Student: What surface does this binder cover on the ribosomal processing cysteine protease Prp from Clostridia?

Target: MITVNIVRDKSGFIWQYIVDGHAGYDEAGKDIICAAVTAVAYTGINALMELAGIKSYGLENGYMICSVPTDISPELKEKVSIILETVAVGFKQLELSYGDYVTVLDEEV

Starting binder: SNNSRLAKVLGALAAVQAGRANGMSPEEIEKLIDAAIEIIEKAQRGEKDIDLEKYGFSEEVTAFLYFFKNLMIN

Predicted complex (target, then binder):
Amino acid sequence: MITVNIVRDKSGFIWQYIVDGHAGYDEAGKDIICAAVTAVAYTGINALMELAGIKSYGLENGYMICSVPTDISPELKEKVSIILETVAVGFKQLELSYGDYVTVLDEEV
Amino acid sequence: SNNSRLAKVLGALAAVQAGRANGMSPEEIEKLIDAAIEIIEKAQRGEKDIDLEKYGFSEEVTAFLYFFKNLMIN
Repeated sequence: MITVNIVRDKSGFIWQYIVDGHAGYDEAGKDIICAAVTAVAYTGINALMELAGIKSYGLENGYMICSVPTDISPELKEKVSIILETVAVGFKQLELSYGDYVTVLDEEV
Repeated sequence: SNNSRLAKVLGALAAVQAGRANGMSPEEIEKLIDAAIEIIEKAQRGEKDIDLEKYGFSEEVTAFLYFFKNLMIN
């Protein structure tokens, strides 16, 4: 099971996503779902860097964590929101097609 | 199988994306692609103990290889 956690503030702004686990869709090294989740996750990371000038991700204890500062300008927040909502759409499409192997948790904190 | 080849193609994409995220040159990214494919091939042979430190990448890029291996092996 791969778990994707999408973290929103109380206004609905996505400021973090976390990727963890293993899909178990196929044998080790053949799991195309793991590879697809990685591609969506890195698309968000690279889009934040190239389009918003934000370099904020890390890999810790086998987890991928992408975070955005929440004290940014309203103009930058709008750009980031489009990027991260697009990434969330990608993860949710994988969940729709492969829900036995990918779970998306969309939470406000 | 077809999933075996697709996993390698998608793994190469992930390596390109991770390499770009870490500011790697095209030559360094090529080496990262080779490492990602080798991890997949070893996983396909049932190998679980893969020495990721041997490739000589930076700490940040080696962390990608650990993350990628953990997704692909379990």

Tutor: The three-helix, 74-residue minibinder covers a largely nonpolar helical face of Prp and the neighboring strands and loops, with charged residues at the edges. All structures and binding effects here are computed predictions rather than measurements.

Student: What does L6->M do in the binder's first helix?

Tutor: Predicted binding is essentially unchanged. Leucine only grazes target I32, so little may be at stake, though methionine's placement is uncertain. The starting design remains the incumbent.

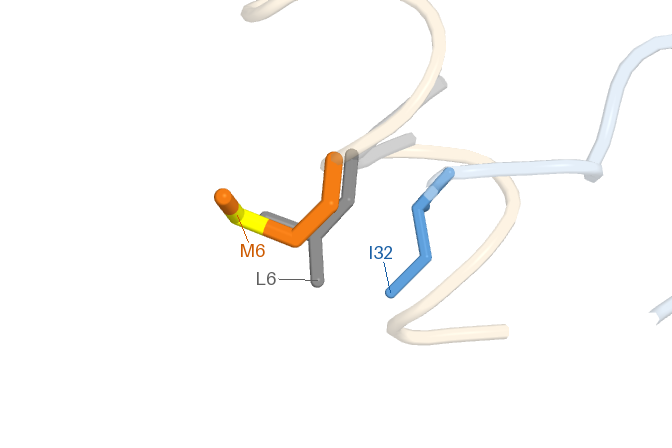
L6->M near target I32, with the old side chain gray, the new one orange and target residues blue. In every panel, a dashed line is a polar contact in that particular model; the text counts only contacts that most of the models share.

Student: And S1->D, at the tip of the chain?

Tutor: It ranks about the same and is not kept. Serine brushes target K30. Aspartate could in principle pair with that lysine, but no reliable structure shows this.

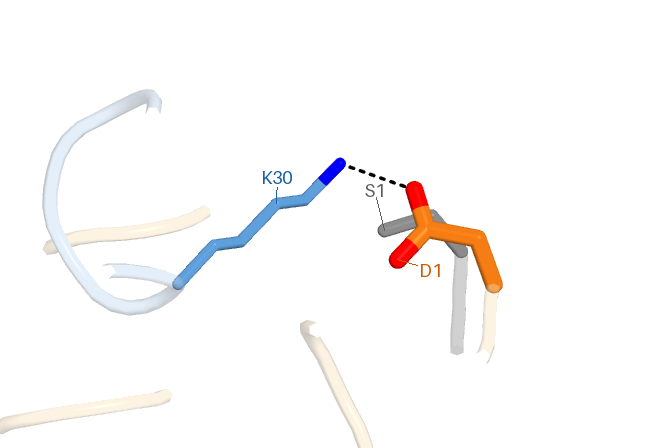
S1->D beside target K30.

Student: What about Q17->Y in the first helix?

Tutor: Predicted affinity is higher, making this the incumbent. Glutamine's hydrogen bonds to target T43 and the A39 backbone disappear, while tyrosine rests against A39 and Y42 and retains the backbone bond to N46. Ring packing may outweigh the lost bonds, although contacts near the binder's N-terminus also shift.

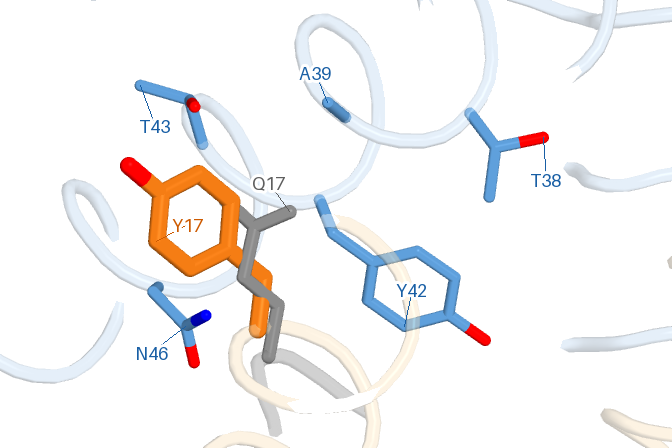
Q17->Y among target T38, A39, Y42, T43 and N46.

Student: How does L10->E/I73->V fare?

Tutor: It brings a large predicted loss. In the incumbent, first-helix L10 lies against target I32, while third-helix I73 skims target Y25 and D26. A charge on a nonpolar patch is the likelier cause, but the mutations come together and the new geometry is uncertain.

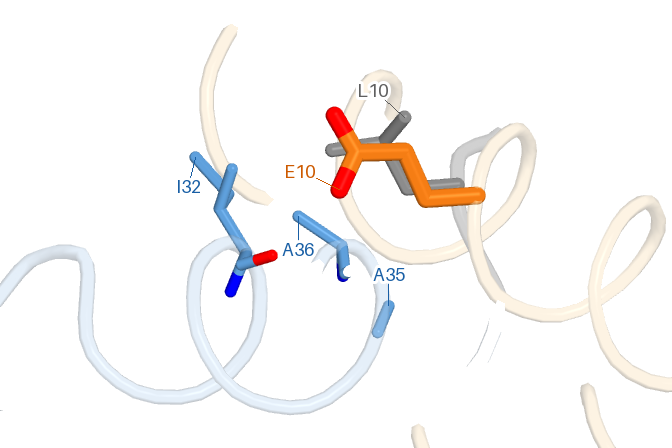
L10->E near target I32, A35 and A36.

Student: And I40->V/F68->L, in the second and third helices?

Tutor: This candidate ranks far worse. Binder I40 hardly reaches target D31, whereas F68 presses on target T38. Both side chains shrink, and losing the ring plausibly matters more, though there is no dependable structure to check.

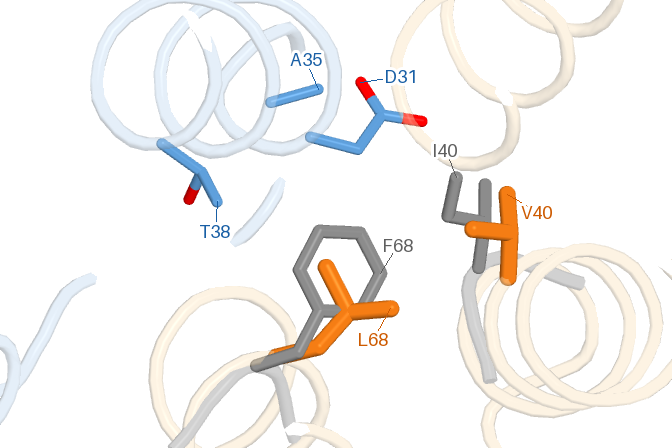
I40->V/F68->L with target D31, A35 and T38.

Student: What happens with Y17->Q/A43->S?

Tutor: Predicted binding is improved, and this becomes the incumbent. Glutamine recovers its hydrogen bonds to target T43 and the A39 backbone. Second-helix S43 just reaches target K30, where alanine has no stable contact, and binder L10 and F68 gain packing against target A35. This candidate differs from the start only by A43->S, so serine accounts for the gain over the start, perhaps by changing how the binder sits.

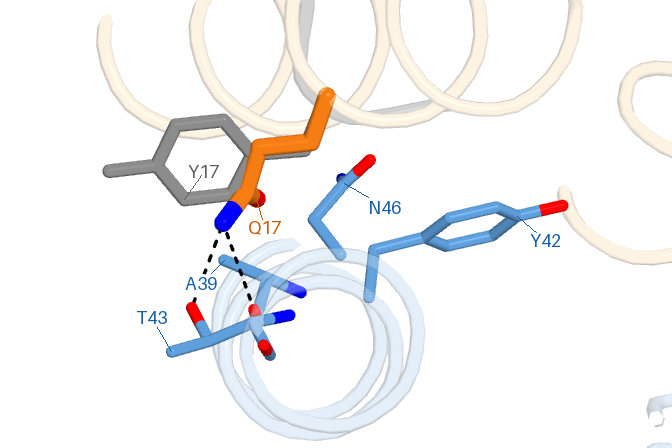
Y17->Q among target A39, Y42, T43 and N46.

Student: What about F68->I alone?

Tutor: Predicted affinity is much lower. The phenylalanine ring spans target A35 and T38. Isoleucine cannot be placed reliably, but a shorter, branched side chain probably fails to cover that patch.

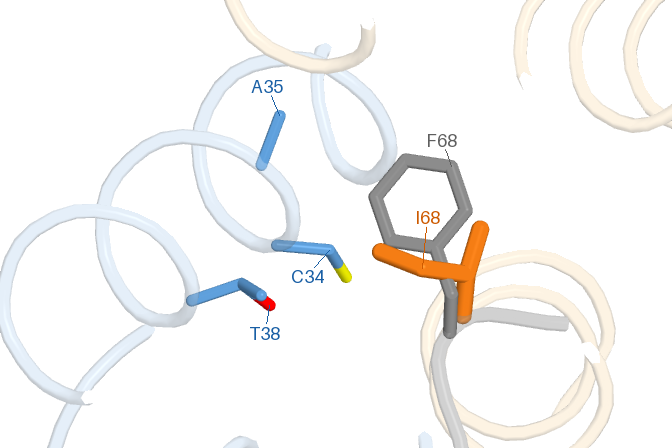
F68->I near target C34, A35 and T38.

Student: How does N3->H/F67->L compare?

Tutor: It is computed to be strongly unfavorable. In the first helix, histidine keeps asparagine's contact with target I32 and adds G29 and a hydrogen bond to D31. In the third, leucine retains target G62, Y63 and M64 but loses the ring's reach to V19, T38 and L59. That lost packing is the likelier cause, though neither mutation is isolated.

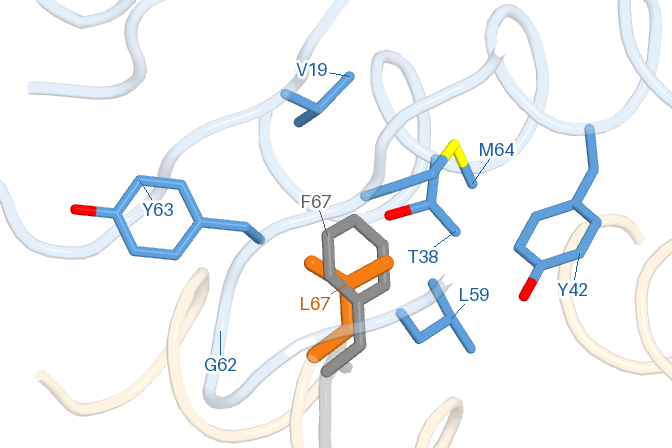
F67->L with target residues including V19, T38, L59 and M64.

Student: And A21->D/F64->I?

Tutor: Predicted binding is greatly reduced. Binder A21 and F64, from the first and third helices, both lean on target Y42, and A21's backbone bonds to target N46. The new arrangement is uncertain; either the added charge or the missing ring could disrupt this cluster.

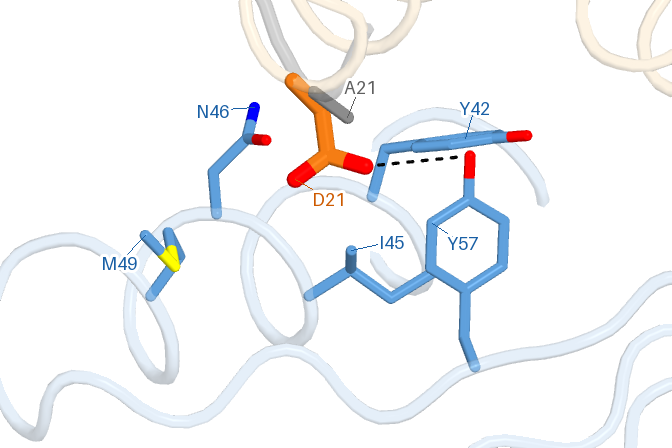
A21->D near target Y42, I45, N46, M49 and Y57.

Student: What does I40->E/Y66->F do?

Tutor: It ranks far below the incumbent. Glutamate replaces a glancing contact with a negative charge close to target D31, suggesting repulsion. Third-helix residue 66 goes from grazing target G62 to packing against N61, and binder F68 loses target A35 and T38. Either mutation could contribute.

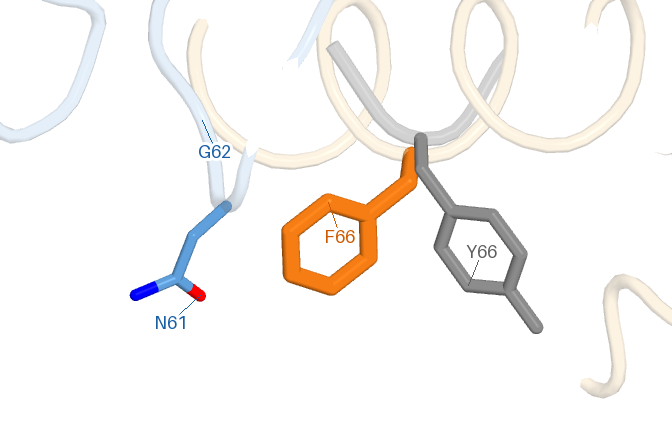
Y66->F beside target N61 and G62.

Student: And E27->K/S43->A, both in the binder's second helix?

Tutor: The predicted loss is large. Binder residue 27 has no lasting contact in either form. Residue 43 trades its light touch on target K30 for packing against A28, while binder Q44 loses its hydrogen bond to target D31. This fits a role for serine in seating the binder, although the charge reversal may also matter.

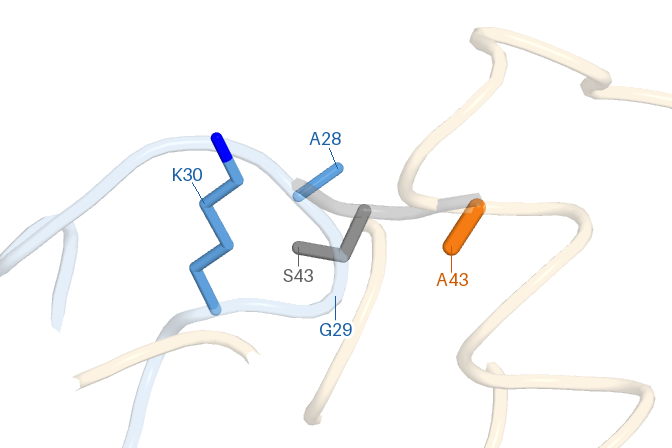
S43->A near target A28, G29 and K30.

Student: What comes of A36->V/I73->M, in the second and third helices?

Tutor: There is a predicted gain, and both mutations carry forward. Neither position touches the target consistently, before or after. Binder N74 gains a backbone hydrogen bond to target H22, but direct contacts at the mutated sites do not explain the result.

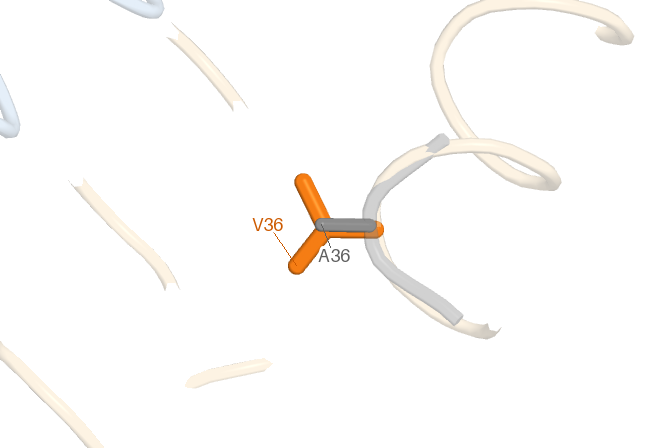
A36->V, with no target residue close enough to draw.

Student: How about N22->L, at the end of the first helix?

Tutor: It ranks better and becomes the incumbent. Asparagine scarcely meets target Y57, whereas leucine packs against it, probably a better match for the aromatic ring. Binder Q17 also shifts, giving up target A39 and adding a hydrogen bond to N46.

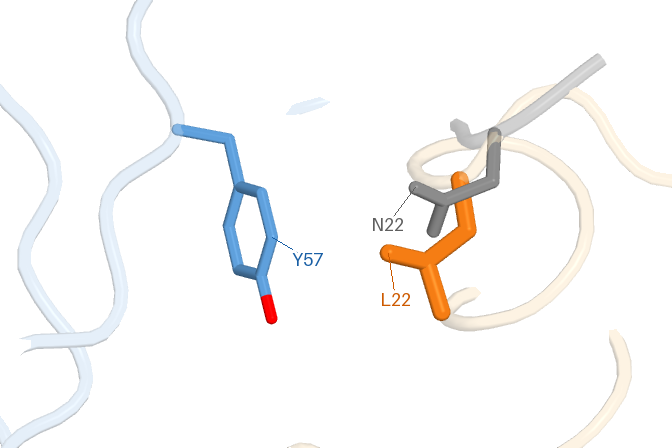
N22->L beside target Y57.

Student: And R20->Y/Q44->H?

Tutor: Predicted affinity is far lower. First-helix R20 forms a salt bridge with target E50, which tyrosine exchanges for packing against N46. Second-helix H44 preserves glutamine's hydrogen bond to target D31, so the lost charge pair is the more plausible cause.

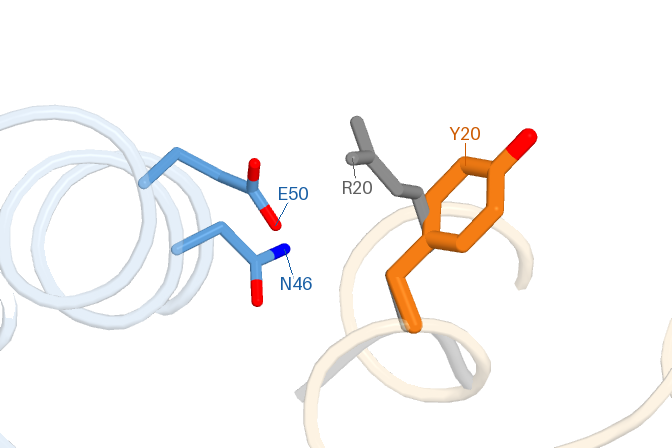
R20->Y near target N46 and E50.

Student: What does V9->A do in the first helix?

Tutor: Predicted binding stays about level, and valine is retained. Neither side chain steadily engages the target, which fits the result.

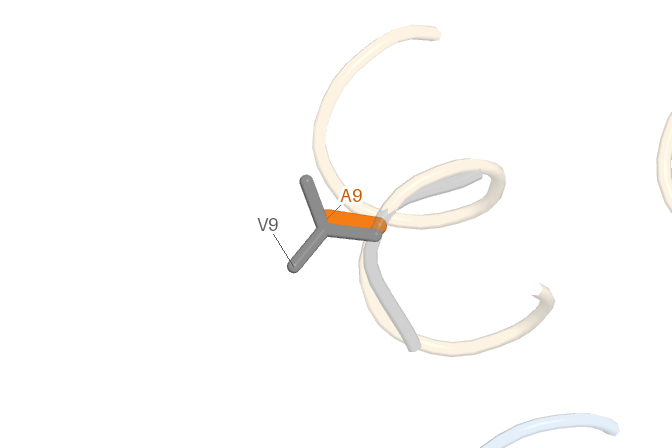
V9->A, with no target residue near enough to show.

Student: And A7->L/F67->L?

Tutor: The pair is computed to be highly unfavorable. First-helix A7 sits against target D31 and I32, and binder F67 against target V19, L59 and M64. Leucine might crowd the former site and underfill the latter, but no trustworthy structure confirms either idea.

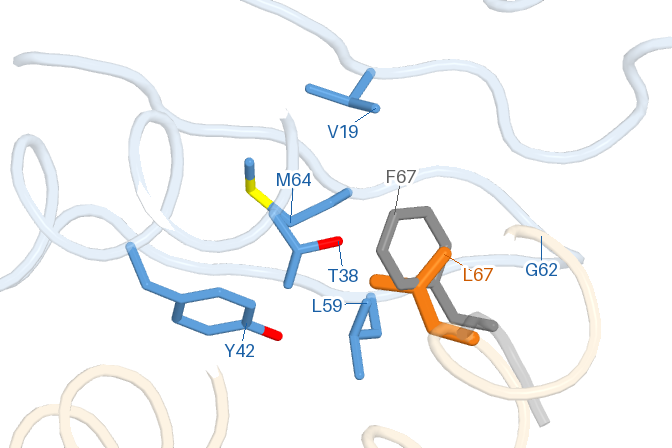
F67->L among target V19, T38, Y42, L59, G62 and M64.

Student: Which design is best overall?

Tutor: The one carrying N22->L/A36->V/A43->S/I73->M. It ranks far better than the start, and its interface is predicted with confidence.

Sequence: SNNSRLAKVLGALAAVQAGRALGMSPEEIEKLIDAVIEIIEKSQRGEKDIDLEKYGFSEEVTAFLYFFKNLMMN

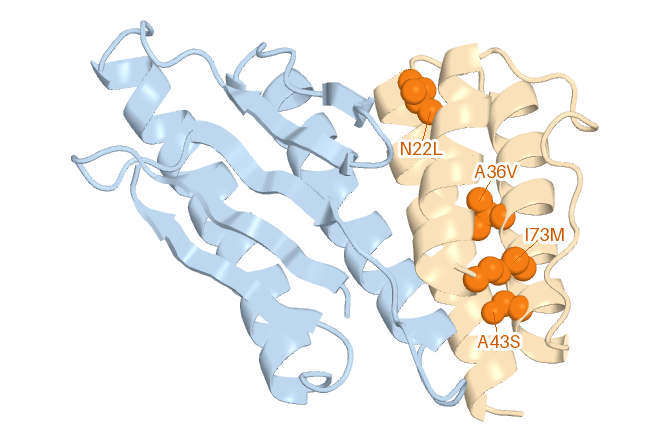
The whole complex, with the target pale blue, the binder pale orange and side chains that differ from the start as orange spheres.

Student: So what does this target want from a binder?

Tutor: The predictions favor a nonpolar center built on third-helix aromatic rings: F64 against target T38 and Y42, F67 against V19, L59 and M64, and F68 against A35 and T38. The case for F68 is clearest, since it is mutated alone. Along the binder's first helix, they favor small A7 and A21, hydrophobic L10 over target I32 and A35, and L22 against target Y57. Binder position 17 accommodates glutamine or tyrosine, though tyrosine is untested alongside S43.

At the rim, they favor binder R20 paired with target E50, a hydrogen bond from binder Q44 to target D31, and serine at binder position 43. Binder V36 and M73 are favored together, for unclear reasons. The predictions argue against replacing the phenylalanines with smaller aliphatic side chains, giving up the salt bridge, or placing acidic residues on the nonpolar face or beside target D31, though most of those warnings rest on paired mutations.